Antibody Fv substitutions against a bacterial KARI N-terminal Rossmann domain-containing protein

Target sequence: MESSSSSLQVPEYLLGKRVAILGYSRAGQEYAKLLREKEISVVIGLRPVDDSWAKAEDDGFTVKTLWEAVESASIIQVW

Starting Fv, numbered sequentially along each chain: VH: QVQLQQSDAELVKPGASVKISCKASGYSFEGRGMHWVKQKPEQGLEWIGYIVTLIDMIKYNEKFKGKATLTADKSSSTAYMQLNSLTSEDSAVYFCKMKGPEYWGQGTTLTVSS VL: DIVMTQSQKFMSTSLGNRVSVTCKASQNIENAVAWFQQKPGQSPKTLIYSASYRHSGVPDRFTGSGSGTDFTLTINNVQSEDLAEYFCQQELRSPFTFGGGTKLEIK

Folding the sequences together gives this model.
């Protein structure tokens, strides 16, 4: 159970950039929270009908539609 | 270090088509937008469109719909822009630019000569 | 469309001086602005991204500031190699528009 944070690294080149995370899987949630902890700007990209939309907002993330998240981002990742 | 290498200058006749390539090395291609930009000395820089291969997303500036077609080959890390029905107004330098790492290709000069 | 305005088309200065190039967005673009340097016959080179972050290899004398609609590129201790045109671009949403450019001349 220990490996999530130790196996996920935040590259220094992400400083000042916006990362779009498409989906809000458990791995995506952990990475998004790690990025936020490192003060990297994160947007969560989801479909409006996705059950996880509310959870992502409750967790304090900006949530946008998939194409809105991609367009505003420097780096796009799927989790 | 990111490098974007574009194809060589083109001299073409009106009505022809041309396909400009942009090969990326030194950085992940898939999760970044590859953008295309047109530059004419008196008209400045114009954004043409982008392609994001990770999710097969392509978007065009409305001004260039029908003029430009963006494609990419993930296996060779190469993006392409095809310009159709060329006129003298299409004579310009065309750049690729990878958003994210924020690097520019060296430019491809297109001359459309009657 | 978001319009990016660089009201200063031309600027002239002397070596060692400080100059500021301005860029105004027609609507709030947060910090989503980049600054580019283009020397004659060359491709643009990224100086600043996200309003204030210096791109790799860019000297400390280049700084970016501002947020929302008003942005500034400041060049301290101007050097002869800074002879170039400087462009801003908004990177928030398409179409990703550019400013008209500011040409810097070194006396």
């Amino acid at each position: 159970m220990e490996s999530s944070s130790s196996s996920l690294q935040v590259p220094e080149y992400l400083l000042g950039k916006r990362v779009a995370i498409l989906g809000y899987s458990r791995a995506g949630q952990e990475y998004a929270k790690l990025l936020r902890e490192k003060e990297i700007s994160v947007v969560i990209g989801l479909r409006p009908v996705d059950d996880s939309w509310a959870k992502a907002e409750d967790d304090g993330f900006t949530v946008k539609t998939l194409w809105e998240a991609v367009e505003s981002a420097s780096i796009i990742q799927v989790w | 270090q990111v490098q974007l290498q574009q194809s060589d200058a083109e001299l073409v006749k009106p009505g022809a088509s041309v396909k400009i390539s942009c090969k990326a090395s030194g950085y992940s291609f898939e999760g970044r937008g590859m953008h295309w930009v047109k530059q004419k000395p008196e008209q400045g820089l114009e954004w043409i469109g982008y392609i994001v291969t990770l999710i097969d997303m392509i978007k065009y500036n409305e001004k260039f719909k029908g003029k430009a077609t963006l494609t990419a080959d993930k296996s060779s890390s190469t993006a392409y822009m095809q310009l159709n029905s060329l006129t003298s107004e299409d004579s310009a330098v065309y750049f690729c630019k990878m958003k994210g790492p924020e690097y520019w290709g060296q430019g491809t000069t297109l001359t459309v000569s009657s | 469309d978001i319009v990016m305005t660089q009201s200063q088309k031309f600027m002239s200065t002397s070596l060692g001086n400080r100059v500021s190039v301005t860029c105004k967005a027609s609507q709030n673009i947060e910090n989503a602005v980049a600054w580019f340097q283009q020397k004659p016959g060359q491709s643009p080179k990224t100086l600043i991204y996200s309003a204030s972050y210096r791109h790799s290899g860019v000297p400390d004398r280049f700084t970016g500031s501002g947020s929302g609609t008003d942005f500034t590129l400041t060049i301290n201790n101007v050097q002869s190699e800074d002879l170039a045109e400087y462009f801003c671009q908004q990177e928030l949403r398409s179409p990703f528009t550019f400013g008209g450019g500011t040409k810097l001349e070194i006396k």

All structures and effects on binding described here come from computation, not measurement.

1. VH G31W is predicted to be harmful. In CDR-H1, G31 makes a backbone-to-backbone hydrogen bond with I76 on a target strand, whereas tryptophan only grazes that residue. VH K99 gains a bond to the target A73 backbone, but VH L54 and I55 lose their packing on target I76 and L22. The indole is probably too bulky for this close approach, and the starting design remains the running best.

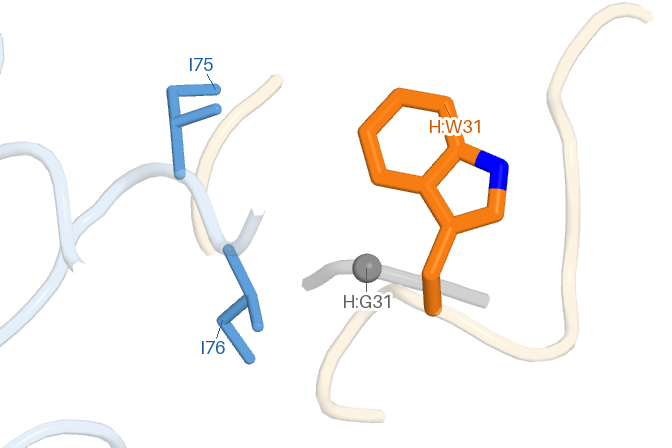
VH G31W beside target I75 and I76, with the old side chain in gray, the new one in orange and target residues in blue. Here and below, any dashes link polar atoms that lie close in one sampled model; a bond that most other predictions lack is treated as absent in the text.

2. VL I29V + A32L is predicted to be helpful and becomes the running best. Position 29 of CDR-L1 makes no lasting target contact in either form. A32 also makes none, but the longer leucine just reaches target R18 and S72. That added coverage may explain the gain, though the two substitutions are not tested separately.

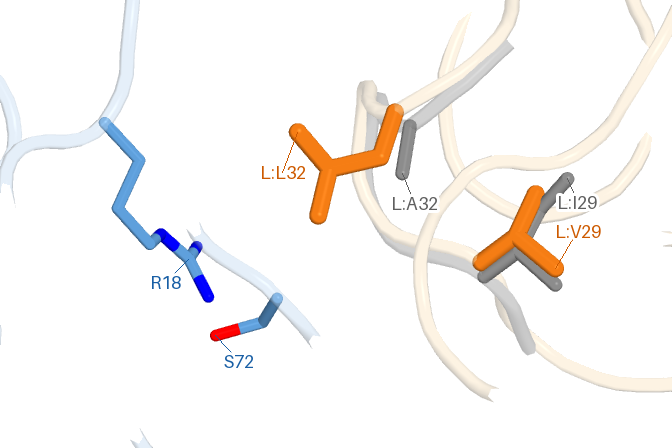
VL A32L and I29V with target R18 and S72.

3. For VH I58V + G100R, the prediction is very harmful. Beforehand, I58 in CDR-H2 brushes target W67, and the backbone of G100 in CDR-H3 hydrogen-bonds to target K17. The mutant has no reliable pose from which to read new contacts. A large cation beside a lysine is a plausible problem, but either substitution could contribute, and neither is kept.

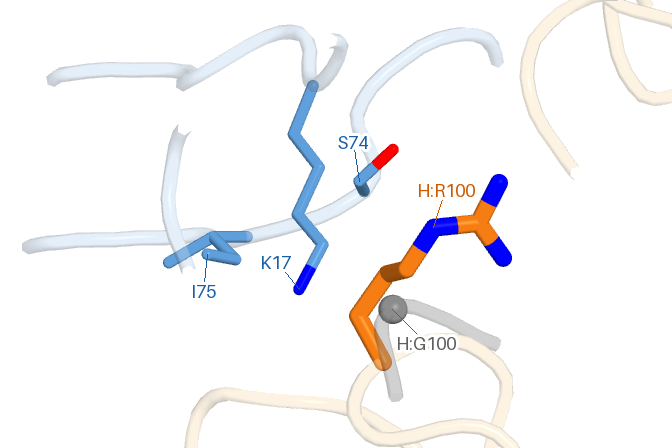
VH G100R with target K17, S74 and I75.

4. VL Y49S + R93Q is predicted to be strongly harmful and is dropped. The framework residue Y49 lies against target G16 and K17 and hydrogen-bonds to the L15 backbone; serine retains only a faint contact with G16. Position 93 in CDR-L3 grazes target E71 either way, although its positive charge is gone. The VH R32 contact with target I75 and the VH G100 bond to target K17 also disappear. Losing the broad aromatic face is the likeliest cause.

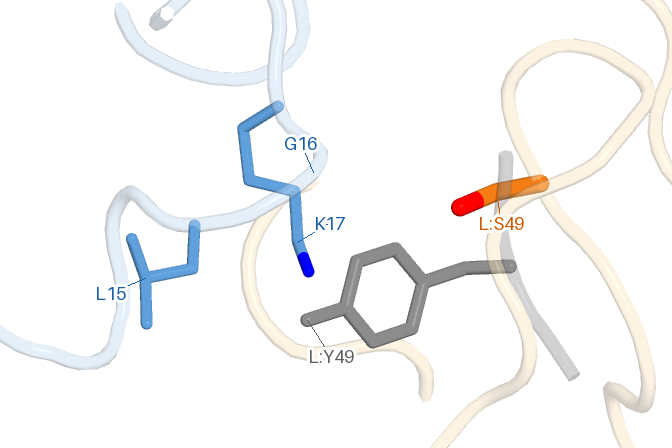
VL Y49S with target L15, G16 and K17.

5. The prediction for VH E30T + VL V33L is helpful, making this mutant the running best. Neither position, in CDR-H1 and CDR-L1 respectively, holds a steady contact with the target before or after. The contacts do not explain the gain; an indirect effect on loop shape is possible.

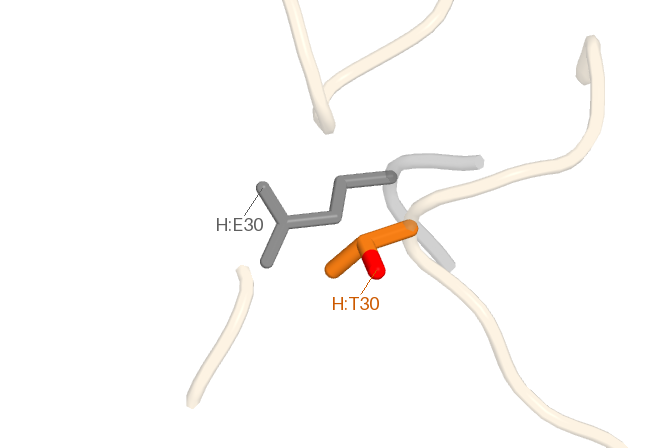
VH E30T, with no target residue near enough to be drawn.

6. VH G31I + K99I is predicted to be severely harmful, so the running best stands. G31 bonds to the target I76 backbone and K99, in CDR-H3, to the target E71 backbone. With isoleucine at both, no dependable pose emerges. Isoleucine cannot donate a side-chain hydrogen bond as lysine does, and its branching may crowd position 31, but these effects cannot be separated.

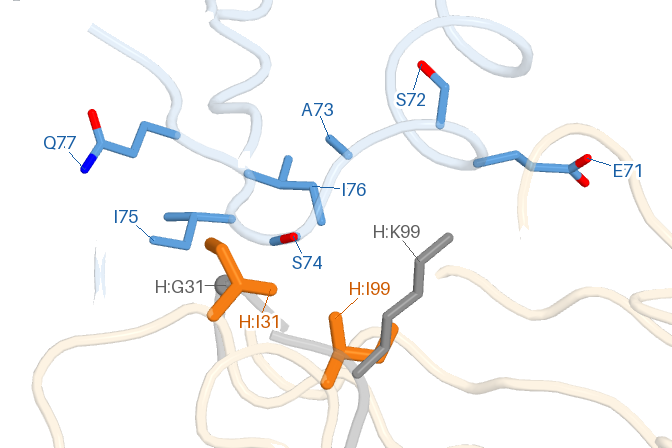
VH K99I and G31I, laid onto the earlier design's pose, with target E71 through Q77.

7. VH I55V is predicted to be helpful on its own and joins the running best. I55 in CDR-H2 packs against target L22, while valine touches L22 and V78 only lightly. Elsewhere, VH Y27 now packs on target Y13 and VL L32 on target R18. Trimming one carbon while staying hydrophobic may let the Fv settle better across the whole site.

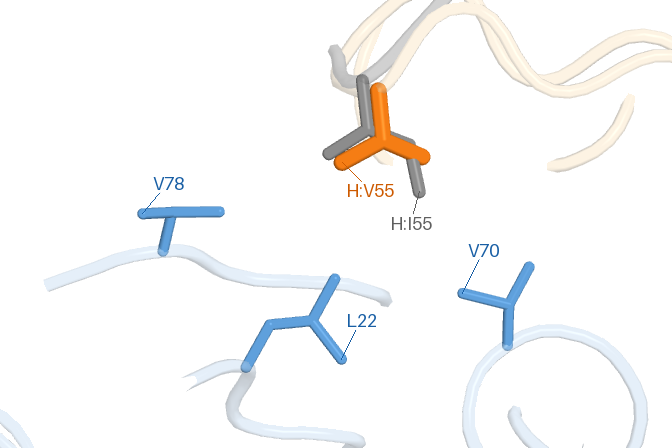
VH I55V with target L22, V70 and V78.

8. VH G31S + G100I is predicted to be very harmful and is not kept. Serine preserves the backbone bond to target I76. I100 trades glycine's bond to target K17 for packing on Y13, K17, S74 and I75. VH K99 and R32 pick up bonds to target K17 and Y13, but VH Y50 loses its bond to target E71, and VH L54 leaves target Q77. The pattern suggests that a side chain at 100 shifts the Fv, though serine is not cleared.

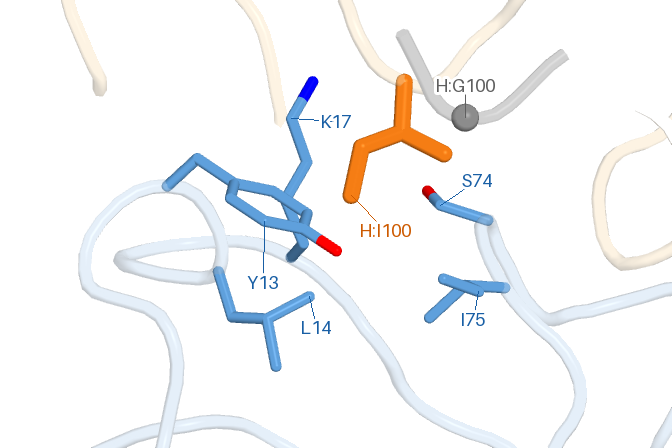
VH G100I with target Y13, L14, K17, S74 and I75.

9. VL Y49F + E91D is predicted to be harmless, with no real gain, so the running best is unchanged. Phenylalanine gives up the bond to the target L15 backbone but still covers G16 and K17. Position 91 in CDR-L3 stays at the edge of target E71 and S72, and VL E30 loses a salt bridge to target K64. Set beside mutant 4, this suggests that the ring at 49 matters more than its hydroxyl.

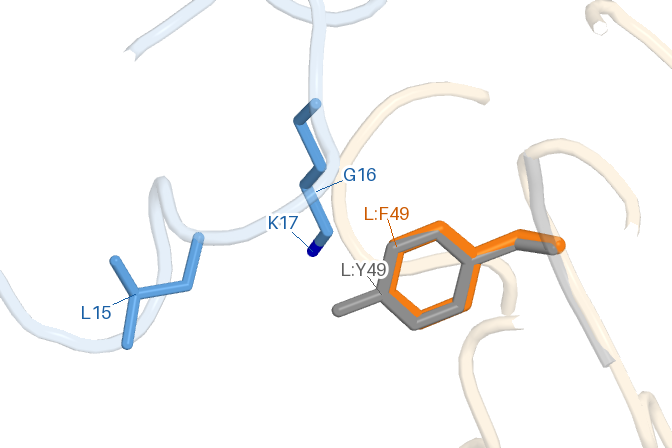
VL Y49F with target L15, G16 and K17.

10. A strongly harmful effect is predicted for VH V52L + VL S94Y, which is discarded. V52 in CDR-H2 lightly touches target V70 and I76, while S94 in CDR-L3 hydrogen-bonds to target E71 through both backbone and side chain. The mutant cannot be placed with confidence. Tyrosine may be too long to reproduce serine's close bonds, although the leucine could also play a part.

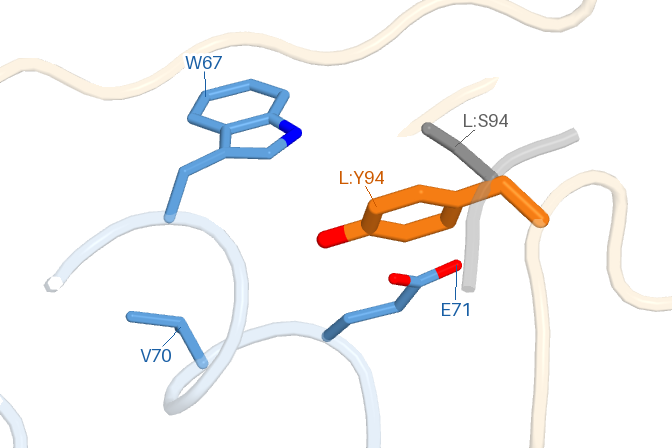
VL S94Y with target W67, V70 and E71.

11. VH K99N alone is predicted to be very harmful. Lysine reaches the backbone of E71 in a target helix; the shorter, neutral asparagine merely brushes target S74. VH Y50 also loses its hold on E71, and VH R32 its packing on target I75. New contacts from VH R32 and P101 to target Y13, and from VH E102 to target K17, do not compensate. Lysine's reach and charge appear important, and it stays.

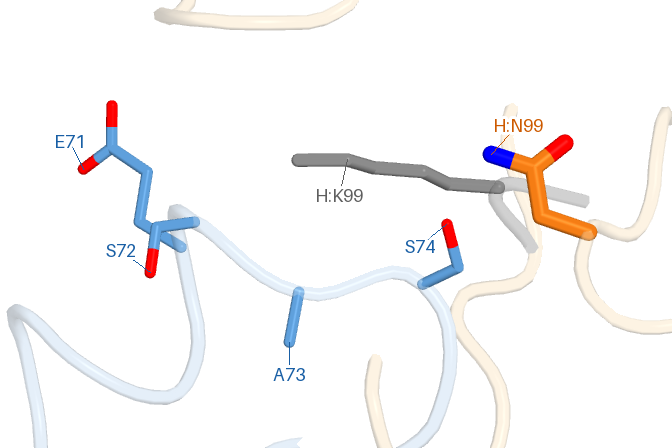
VH K99N with target E71, S72, A73 and S74.

12. VH K99R + VL F96Y is predicted to be harmful and is set aside. Arginine keeps the bond to the target E71 backbone, adds one to the S72 backbone and packs on S74. In CDR-L3, Y96 bonds to the E71 backbone in place of phenylalanine's packing. VH M57 gains target L66, but the VH G100 bond to target K17 and the VL E30 salt bridge to target K64 are lost. The larger side chains may win local bonds at the expense of the overall fit.

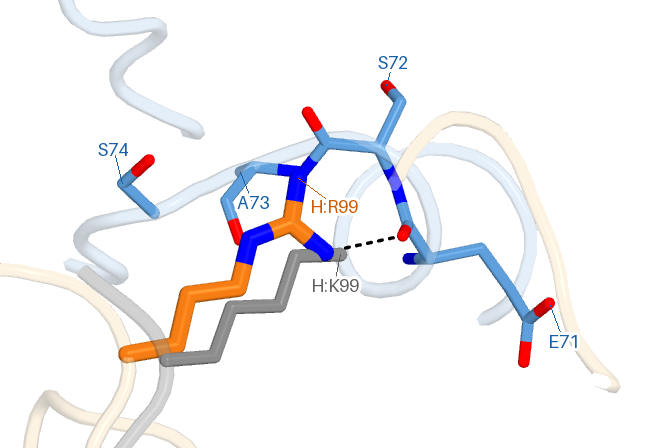
VH K99R with target E71, S72, A73 and S74.

13. With VH Y27M + V55H, the predicted effect is severely harmful, and the running best holds. Y27 in CDR-H1 packs on target Y13 and V55 skims target L22 and V78; neither replacement keeps a steady contact. Despite a few new contacts elsewhere, VH Y50, K99 and G100 lose their bonds to target E71 and K17. A polar histidine probably suits the hydrophobic patch poorly, and methionine lacks a ring to set against Y13.

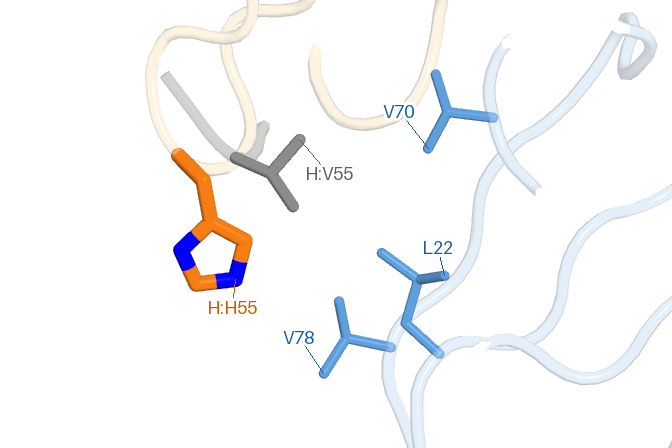
VH V55H with target L22, V70 and V78.

14. VH Y50Q + VL L92F is predicted to be very harmful and is dropped. Y50 in CDR-H2 both packs on and hydrogen-bonds to target E71, which glutamine hardly touches. In CDR-L3, L92 grazes target K64, E71 and S72, and phenylalanine only S72. Some neighboring contacts form, but VH Y27, L54 and K59 lose packing on target Y13, Q77 and W67. Tyrosine's rigid ring may position its hydrogen bond in a way that flexible glutamine cannot.

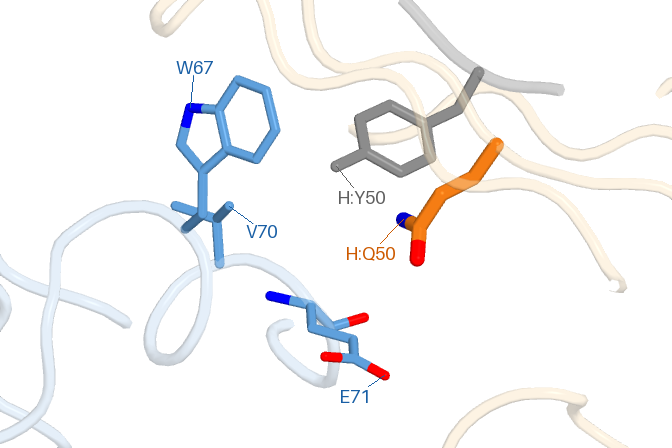
VH Y50Q with target W67, V70 and E71.

15. The prediction is harmful for VH M57Y + VL F96H, and neither is retained. Tyrosine in CDR-H2 extends methionine's packing on target W67 and V70 to L66, and H96 hydrogen-bonds to target E71 instead of packing on it. However, VH K59 loses its salt bridge to E71, VH K99 its bond to the E71 backbone, and VH Y27 its contact with target Y13. As in mutant 12, a polar group at VL 96 may disturb the existing arrangement, though it is never tested alone.

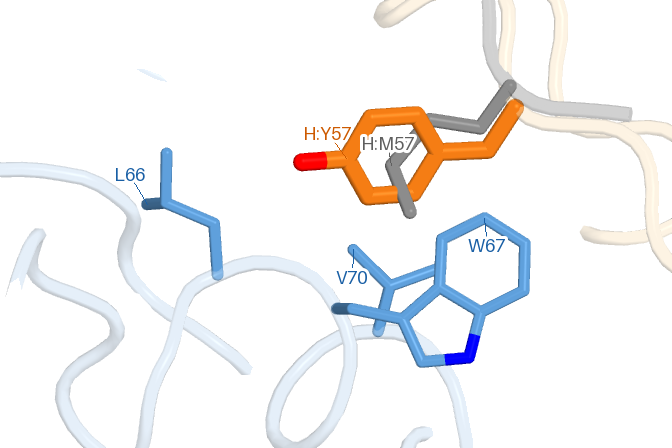
VH M57Y with target L66, W67 and V70.

16. VH Y50T + V52L is predicted to be harmful, leaving the running best in place. Threonine loses both of tyrosine's interactions with target E71, while leucine packs more fully than valine on target V70 and I76. Packing grows on target L22 and L66, but the VH K59 and VL E30 salt bridges to target E71 and K64 go, as does the VH Y27 contact. Extra hydrophobic contact apparently cannot replace Y50. Since L52 is accommodated here, VL S94Y becomes the stronger suspect in mutant 10.

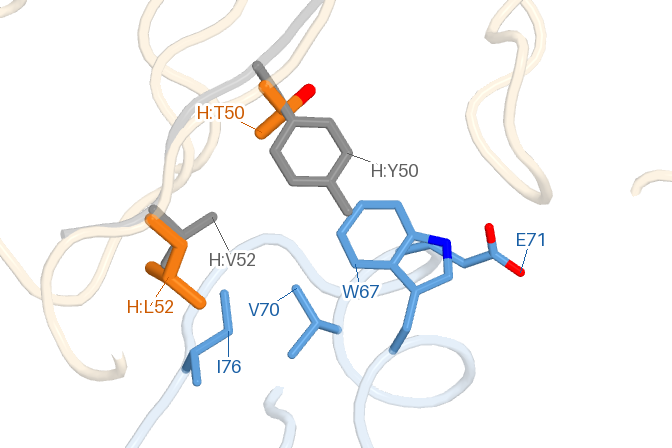
VH V52L and Y50T with target W67, V70, E71 and I76.

17. VH G100A + VL F96L is predicted to be strongly harmful and is not kept. Alanine packs on target Y13, S74 and I75 but loses glycine's bond to K17, and leucine loses phenylalanine's contact with target E71. Much as in mutant 8, VH K99 and R32 bond to target K17 and Y13 while VH Y50 lets go of E71. The recurrence suggests that even a methyl group at 100 shifts the pose, although F96L may share responsibility.

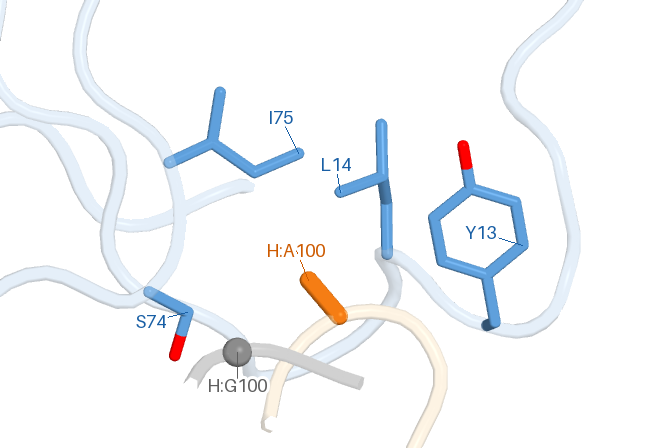
VH G100A with target Y13, L14, S74 and I75.

The best design overall is mutant 7, carrying VH E30T + I55V and VL I29V + A32L + V33L. It is predicted to bind far better than the starting Fv, and its modelled interface is confident.

Final sequence: VH: QVQLQQSDAELVKPGASVKISCKASGYSFTGRGMHWVKQKPEQGLEWIGYIVTLVDMIKYNEKFKGKATLTADKSSSTAYMQLNSLTSEDSAVYFCKMKGPEYWGQGTTLTVSS VL: DIVMTQSQKFMSTSLGNRVSVTCKASQNVENLLAWFQQKPGQSPKTLIYSASYRHSGVPDRFTGSGSGTDFTLTINNVQSEDLAEYFCQQELRSPFTFGGGTKLEIK

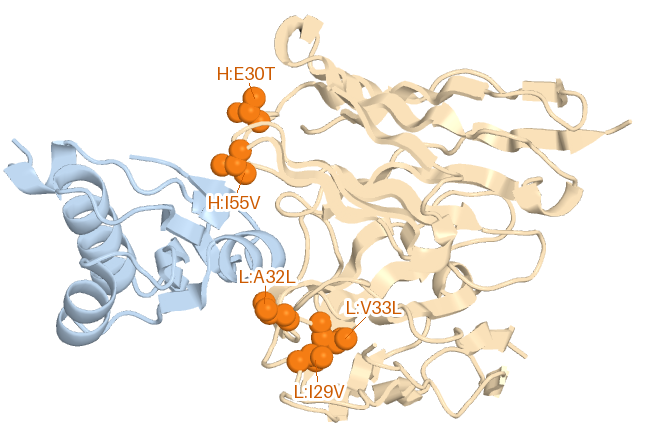
The whole final complex, with the target in pale blue, the Fv in pale orange and side chains that differ from the start as orange spheres.

The predictions favor a binder built around target E71, with a tyrosine at VH 50, lysines at VH 59 and 99, a small hydrogen-bonding serine at VL 94 and a nonpolar ring at VL 96. They also favor glycines at VH 31 and 100, whose backbones meet target I76 and K17. The target L15–K17 stretch suits aromatic cover from VL 49 and 53, with the hydroxyl at 49 apparently optional. Nearby, VL E30 pairs with target R18 and K64, and VL L32 packs on R18 and S72.

On the hydrophobic side, the predictions favor VH M57 against target W67 and V70, VH L54 along target I76–V78, a compact valine at VH 55 and VH Y27 against target Y13. They argue against bulk at VH 31, any side chain tried at VH 100, shortening VH K99, and removing the rings at VH 50 or VL 49, although much of this evidence comes from paired substitutions. Above all, they disfavor extra contacts that come at the cost of the existing bonds to target E71 and K17.